# Reading a minibinder's interface with an S-protein homolog

The target, an S-protein homolog from the IRL clade, has this sequence: VKETKSLFLPKLTVHVTNNLTGGLQLGVDCKDKNTDFGFRALHTGESYDFTFRPRPFIRRSLYFCSFSWITGFHHFDIYVETRDQDDCEKHCNWVVKESGPCKIKAGSIECFHWNPEVVSGDGQLSHTLNV

The starting minibinder, 94 residues long, is: ETLAALIRRLFESVDRRSRRRFVRFRERMSEEDEDRLDRAQKRYARRAIERRGMSLEEVLRAQLELLGEVLDASGGDYDQATIERVRARLEAAA

Backbone model:
Amino acid sequence: VKETKSLFLPKLTVHVTNNLTGGLQLGVDCKDKNTDFGFRALHTGESYDFTFRPRPFIRRSLYFCSFSWITGFHHFDIYVETRDQDDCEKHCNWVVKESGPCKIKAGSIECFHWNPEVVSGDGQLSHTLNV
Amino acid sequence: ETLAALIRRLFESVDRRSRRRFVRFRERMSEEDEDRLDRAQKRYARRAIERRGMSLEEVLRAQLELLGEVLDASGGDYDQATIERVRARLEAAA
Repeated sequence: VKETKSLFLPKLTVHVTNNLTGGLQLGVDCKDKNTDFGFRALHTGESYDFTFRPRPFIRRSLYFCSFSWITGFHHFDIYVETRDQDDCEKHCNWVVKESGPCKIKAGSIECFHWNPEVVSGDGQLSHTLNV
Repeated sequence: ETLAALIRRLFESVDRRSRRRFVRFRERMSEEDEDRLDRAQKRYARRAIERRGMSLEEVLRAQLELLGEVLDASGGDYDQATIERVRARLEAAA
């Protein structure tokens, strides 16, 4: 591991770009257990980022977002430490398409499906209901 | 081995009482506090590697031991004075 010579891990920036078609604006609302970054709207090609310091010996990092446009509303866990730590050294770069977010990696792109919607009879969307 | 895994392994190698003190100390630190200590630890590490030939693991163990010594002496109220004592010890150590 390069560049870090301290008990504190390097800060990590999550970067999200609106890659929706048709000129649609993308609403993004990200948070974790302790921090709510708030809502913002992105025009086509615009980006939003947030930065945090991973603290693995205290707790594993988990950031989750809602993504909205005029015909869609979805959730995705934009940073999951066990999934993303080895792919994202200081930057986790995402582009958001209607079908799901795609992680931009050196030499490749890995696309994901949106989080499943809450099935009938089991309650409501957890991120919205637990606020 | 990733840096996160190395730090976790080193953290788990210390006794339970020290681990709880370390967690409590980290929980009371602001982002600015973390940045200040991160810079001090990096300055210490640079000197330790360049002047003493220490490995990354040796540097991290030394940093953890120093933190443990300061926290053990602090009496449990981890305030700005505690953070400054850690910083000062790091600057003096290398």

The site lies mostly in target loops. One stretch, from Thr4 to Lys11, presents the hydrophobic Leu7, Phe8 and Leu9. Another sets Pro56, Phe57 and Ile58 among arginines 53, 55, 59 and 60, and Glu81, Gln85 and Asp86 lie in helix nearby. The binder meets this surface with four helices.

All structures and binding effects here come from computation, not from laboratory measurement. Each step edits the binder and compares the result with the parent sequence, the best design so far.

## The arginine-rich loop

Q: Consider Phe11Arg with Arg26Gln. Does the pair raise, lower or preserve binding to the target?

A: It raises predicted binding, and both edits enter the parent sequence. On binder helix 1, Phe11 simply rests against target Phe57, whereas Arg11 keeps that contact and hydrogen-bonds to its backbone. On helix 2, Arg26 sits close to the like charge of target Arg55. Neutral Gln26 lies against that arginine, keeping target Phe8 and Ile58 but giving up Phe57, which binder Val23 now touches. Binder Asp38 loses its salt bridge to target Arg53. The added hydrogen bond and the relief of repulsion are both plausible causes, and we cannot separate them.

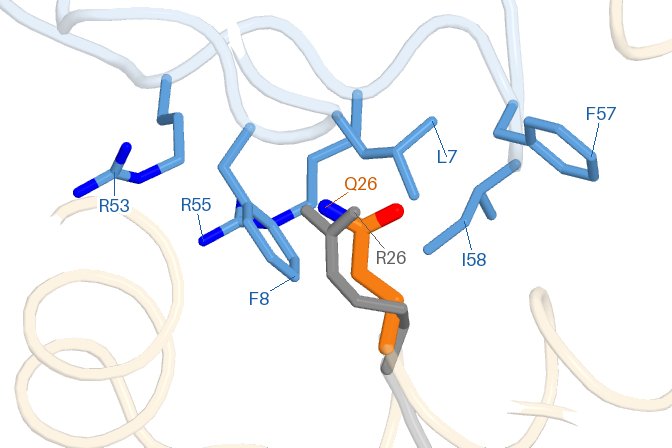
Arg26Gln near target Phe8, Arg55, Phe57 and Ile58, with the old side chain gray, the new one orange and target residues blue. Only one of the repeated predictions is pictured each time, with dashes for its possible hydrogen bonds; the description keeps to bonds found in a majority of the models.

Q: How do Leu10Val and Glu34Arg alter the way the binder recognises the target?

A: Predicted recognition worsens greatly, and the model finds no reliable placement for the binder. Leu10, on helix 1, only grazes target Leu7. Glu34, on helix 3, lies against target Phe8 and forms salt bridges with target Arg53 and Arg55. Putting a positive charge beside two arginines is the likelier culprit, though this step cannot clear the valine.

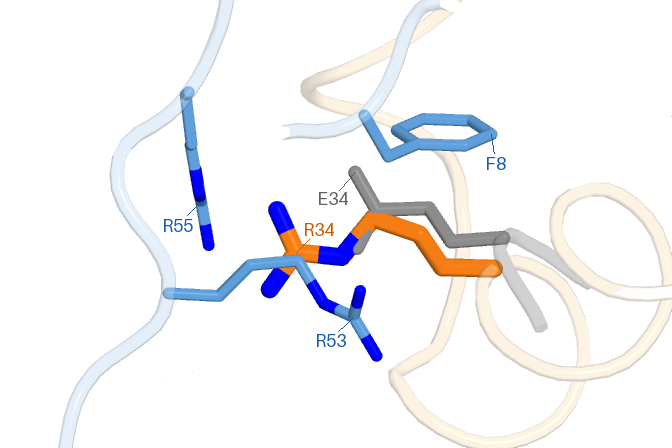
Glu34Arg beside target Phe8, Arg53 and Arg55.

Q: How would binding shift if the binder took on Arg8His?

A: It would probably strengthen, so His8 joins the parent sequence. Arg8, on helix 1, touches target Pro56 but brings its charge close to target Arg60. Histidine, usually neutral, instead rests against Arg60 and hydrogen-bonds to it. The gain likely comes from replacing repulsion with a polar partnership, even though binder Glu31 stops packing against target Lys11.

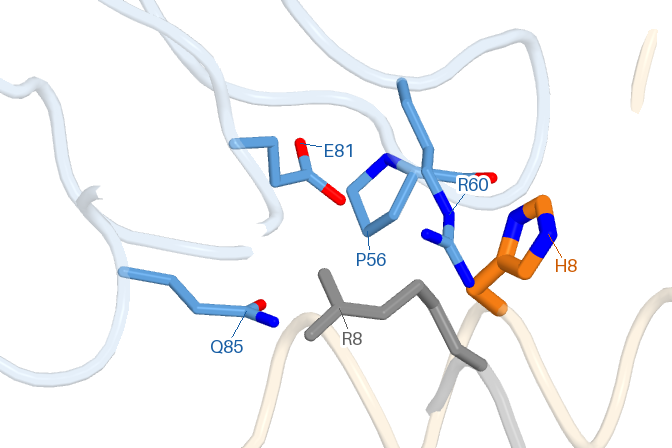
Arg8His with target Pro56, Arg60, Glu81 and Gln85.

## Around target Phe8, Leu9 and Phe57

Q: Do Glu34Val and Leu37Trp bring about stronger binding than that of the parent sequence?

A: No, predicted binding weakens sharply. Both sit on helix 3. Val34 still touches target Phe8 and Arg53 but cannot form either salt bridge, and Trp37 meets Phe8 just as leucine does, with no new partner for its bulk. Binder Thr2 also loses target Gln85 and Asp86. Lost charge pairing and crowding may each contribute.

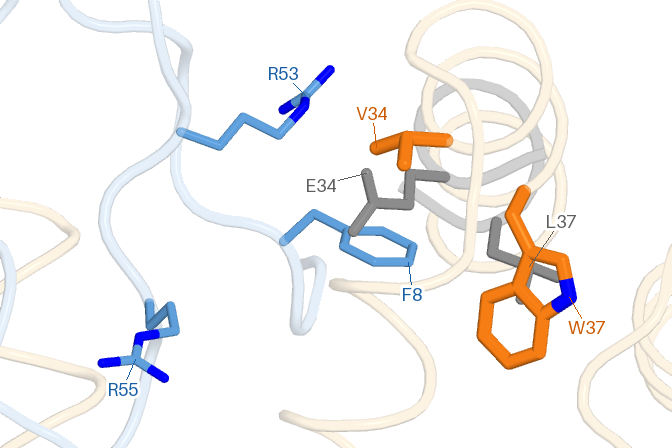
Glu34Val and Leu37Trp around target Phe8, Arg53 and Arg55.

Q: Consider Leu3Arg with Leu60Phe. Is binding raised, lowered or preserved?

A: The prediction is that it is lowered. On helix 1, Leu3 contacts target Lys5 and Leu9, while Arg3 leaves them for Pro10 and a salt bridge with Glu89. On helix 4, Phe60 keeps the leucine's contacts with target Ser6 and Leu7 and adds Lys5. The binder shifts, and its Thr2 again lets go of target Gln85 and Asp86. The new contacts apparently do not repay the disturbance.

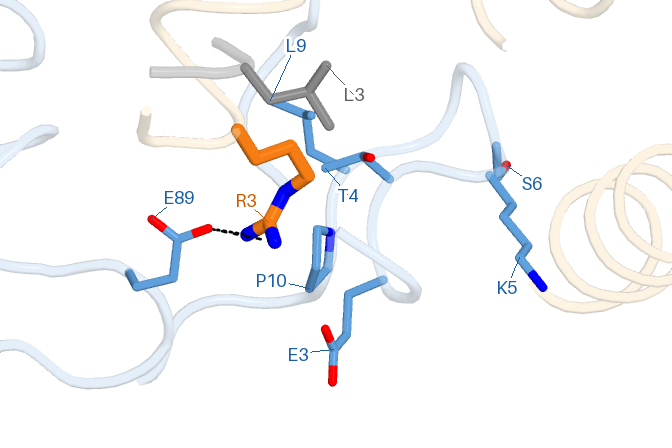
Leu3Arg among target Lys5, Leu9, Pro10 and Glu89.

Q: How does Val23Tyr alter recognition of the target?

A: Recognition becomes far worse in the model, which no longer settles on a binding position. Val23, on helix 2, sits against target Phe57 and Ile58. A small hydrophobic side chain suits those neighbours, and tyrosine's ring probably needs more room than they leave.

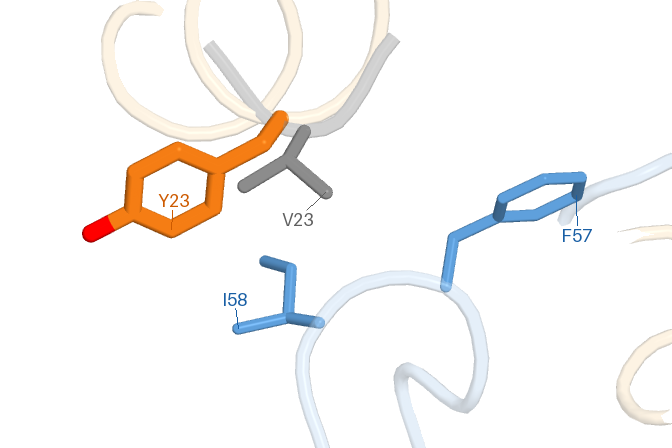
Val23Tyr next to target Phe57 and Ile58.

Q: How would binding shift with Leu37Ile?

A: It would likely weaken a great deal, and no dependable complex emerges. Leu37, on helix 3, presses against target Phe8. Isoleucine is equally large and hydrophobic but branches closer to the backbone, which may spoil the fit or the helix. The contacts alone do not explain so large an effect.

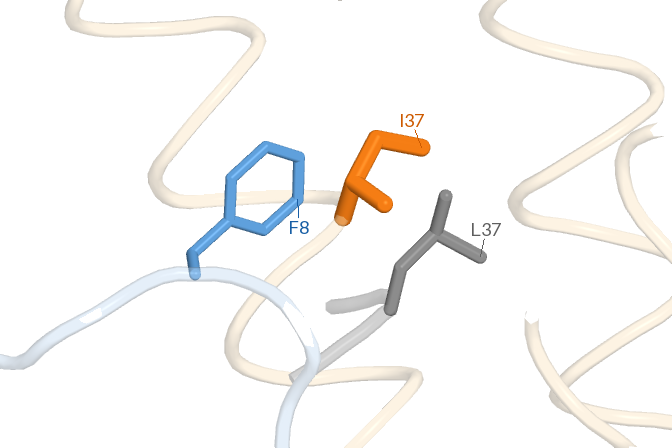
Leu37Ile beside target Phe8.

Q: Do Gln26Arg and Asp35Ile give stronger binding than the parent sequence has?

A: No, the computed binding is much weaker, and the binder's placement is uncertain. The first edit returns a positive charge to helix 2, where glutamine lies against target Arg55. The second removes a helix 3 salt bridge to target Arg53. Both look unfavourable, but the starting design docks with Arg26, so that residue alone is unlikely to explain everything.

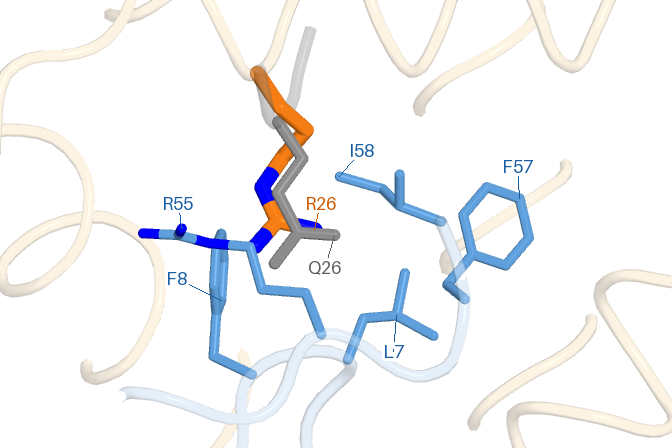
Gln26Arg near target Phe8, Arg55, Phe57 and Ile58.

Q: Consider Glu34Arg by itself. Does it raise, lower or preserve binding?

A: It lowers predicted binding steeply, again leaving no trustworthy docking. The edit is now isolated, so it needs no help from Leu10Val to do this damage. Together with the valine variant, it suggests that target Arg53 and Arg55 need a negative partner here.

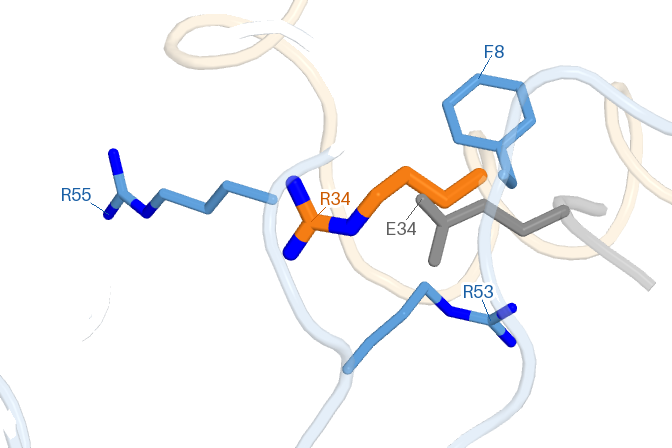
Glu34Arg facing target Arg53 and Arg55, with Phe8 alongside.

## The edges of the site

Q: How do Thr2Ser, Leu56Asp and Gly68Ser alter recognition?

A: Modelled recognition worsens severely, with no clear binding arrangement. Thr2, just before helix 1, hydrogen-bonds to target Gln85 and nestles against it and Asp86. Serine keeps the hydroxyl but lacks the methyl group. On helix 4, Leu56 touches target Lys5, while Gly68 has no lasting target contact. We cannot assign the loss among the three.

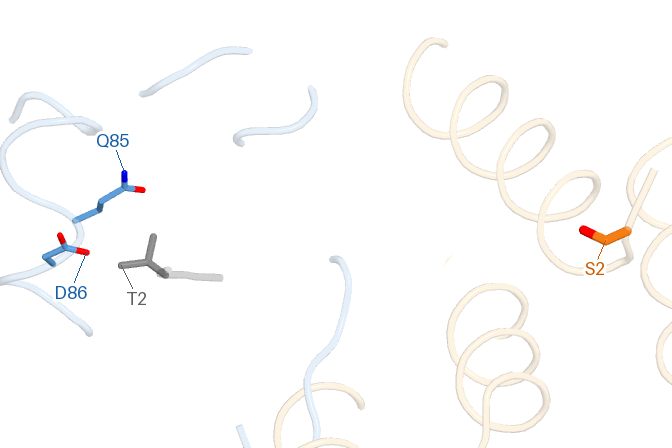
Thr2Ser by target Gln85 and Asp86, laid onto the parent's pose.

Q: How would binding shift if the binder took on Glu27Ala and Arg46Leu?

A: It would likely weaken. Glu27, on helix 2, just brushes target Ile58 and Arg59, and Arg46, on helix 3, touches target Thr4. Neither replacement keeps a steady contact. These peripheral residues may help through their reach or charge, although such light contacts explain little.

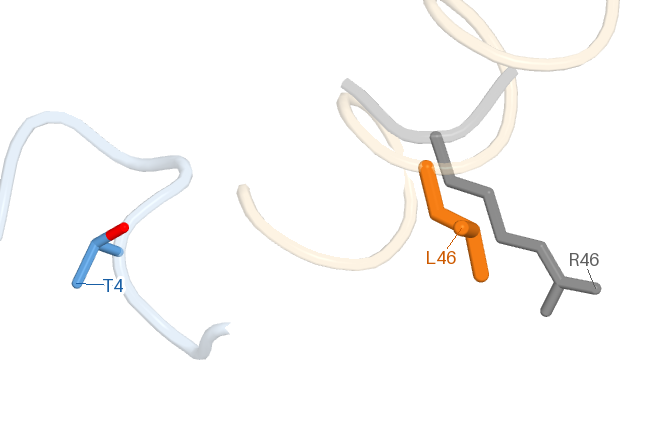
Arg46Leu near target Thr4.

Q: Do Thr2Ser, Leu10Ile and Leu56Asp bring about stronger binding?

A: No, binding is predicted to fall far below the parent's, and the model cannot place the binder with assurance. The binder's contacts with target Gln85, Asp86 and Lys5 are again at stake. Leu10 makes only glancing contact with target Phe57, so any harm from isoleucine might arise within the binder. Thr2Ser and Leu56Asp have only been tried together, so neither is singled out.

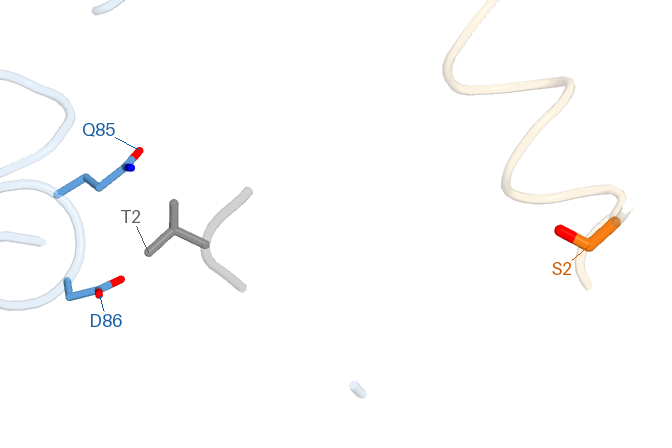
Thr2Ser with target Gln85 and Asp86, shown on the parent's pose.

Q: Consider Met29Ile with Leu56Asp. Do they raise, lower or preserve binding?

A: They lower it greatly in the prediction, and the docking is unresolved. Met29, in the loop between helices 2 and 3, reaches target Phe8, which a shorter, branched isoleucine may struggle to do. Leu56Asp changes the neighbour of target Lys5 once more, but always in company, so its own effect is still unknown.

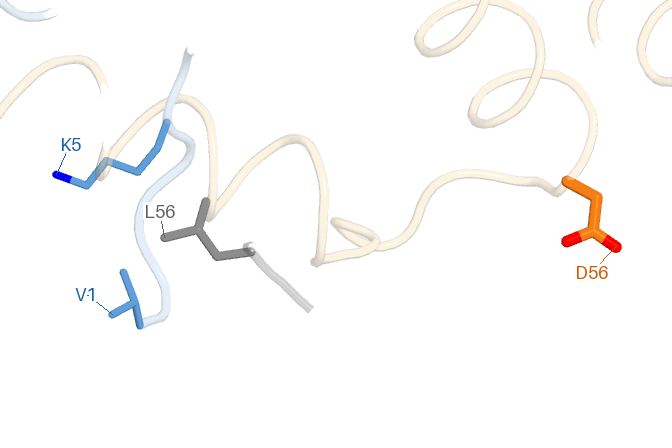
Leu56Asp near target Val1 and Lys5, laid onto the parent's pose.

## Helices 3 and 4 along the target's N-terminal stretch

Q: How do Glu34Trp, Gln41Tyr and Leu64Met alter recognition?

A: Predicted recognition is much worse. Trp34 spreads across target Phe8, Arg53, Arg55 and Pro56 but forfeits the salt bridges. On helix 3, Tyr41 keeps target Leu7 and Phe8, yet loses Ser6 and the glutamine's hydrogen bond to the Leu7 backbone. On helix 4, Met64 keeps target Leu7 but loses Phe57. Binder His8 and Gln26 gain hydrogen bonds, while Thr2 loses its own. Extra bulk seems a poor substitute for well-placed polar groups.

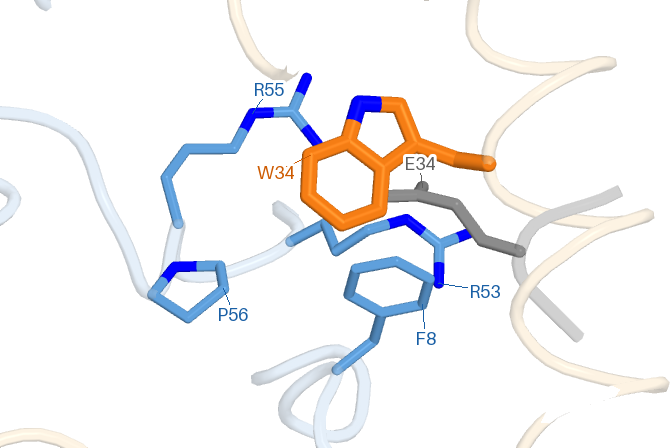
Glu34Trp against target Phe8, Arg53, Arg55 and Pro56.

Q: How would binding shift with Asp38Met, Leu56Asp and Leu64Phe?

A: It would probably strengthen, and all three edits enter the parent sequence. On helix 3, Met38 trades a hydrogen bond to target Ser6 for hydrophobic contact extending from Phe8 to Leu9 and Pro10. Asp56 adds a salt bridge to target Lys5, and Phe64 meets target Leu7 and Phe57 with a larger, aromatic surface. Binder Ala4 gains target Pro56, Glu81 and a backbone hydrogen bond to Gln85, while binder Leu3 and Ile7 lose Lys5 and Leu9 respectively. No edit earns sole credit. Asp56 is evidently acceptable here, so its earlier losses may reflect its companions.

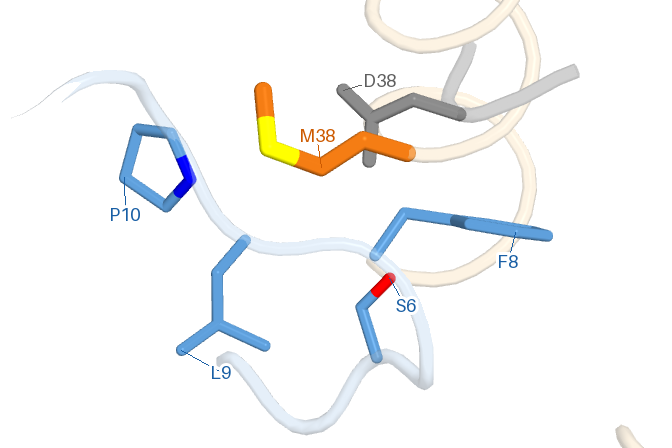
Asp38Met with target Ser6, Phe8, Leu9 and Pro10.

Q: Do Asp35Glu, Gln41Leu and Lys42Ala bring about stronger binding than that of the parent sequence?

A: No, expected binding weakens drastically, with no convincing bound arrangement. All three lie on helix 3. Glu35 keeps the charge that pairs with target Arg53, but on a longer arm, and Ala42 shortens the side chain that touches target Thr4. Leu41 cannot make glutamine's hydrogen bonds to target Ser6 and the Leu7 backbone. That is the likeliest cause, consistent with the tyrosine variant, though unproven.

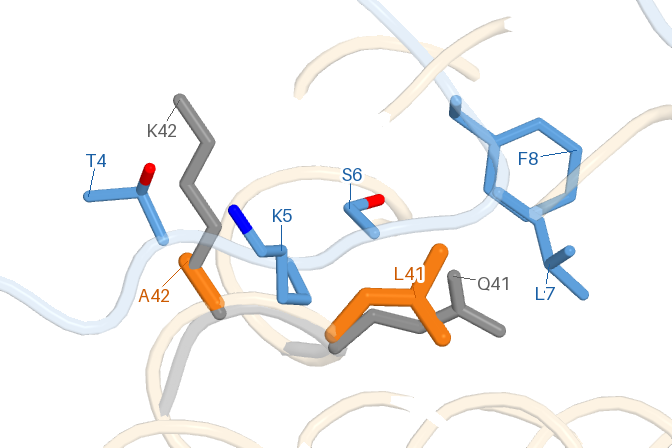
Gln41Leu and Lys42Ala along target Thr4 to Phe8, laid onto the parent's pose.

## What the target asks of a binder

The best design carries Arg8His, Phe11Arg, Arg26Gln, Asp38Met, Leu56Asp and Leu64Phe. It is predicted to bind far better than the start, with a confidently modelled interface.

Its sequence is: ETLAALIHRLRESVDRRSRRRFVRFQERMSEEDEDRLMRAQKRYARRAIERRGMSDEEVLRAQFELLGEVLDASGGDYDQATIERVRARLEAAA

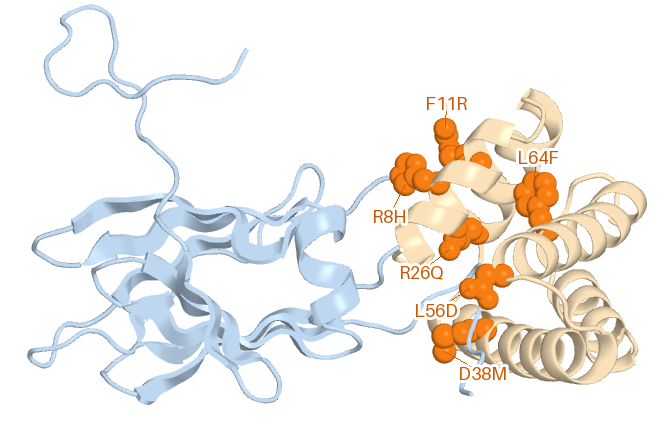
The whole final complex, with the target pale blue, the binder pale orange and side chains that differ from the start as orange spheres.

The predictions favor a close hydrophobic fit around target Leu7, Phe8 and Phe57, supplied by binder Ile7, Phe22, Val23, Met29, Leu37, Met38, Leu60 and Phe64. Shape appears to matter, since Tyr23 and Ile37 each suffice to disrupt the modelled complex.

Near the target's arginines, they favor acidic or neutral polar partners: binder Glu34 for Arg53 and Arg55, Asp35 for Arg53, Gln26 beside Arg55 and His8 beside Arg60. The best design also has Asp56 paired with target Lys5, and hydrogen bonds from Gln41 to target Ser6 and Leu7, Arg11 to the Phe57 backbone, and Thr2 to Gln85. Most of these preferences rest on combined edits and remain tentative.

The predictions argue against placing positive charge beside the target's arginines, crowding position 23, reshaping position 37, or trading the polar contacts of Glu34 and Gln41 for hydrophobic bulk.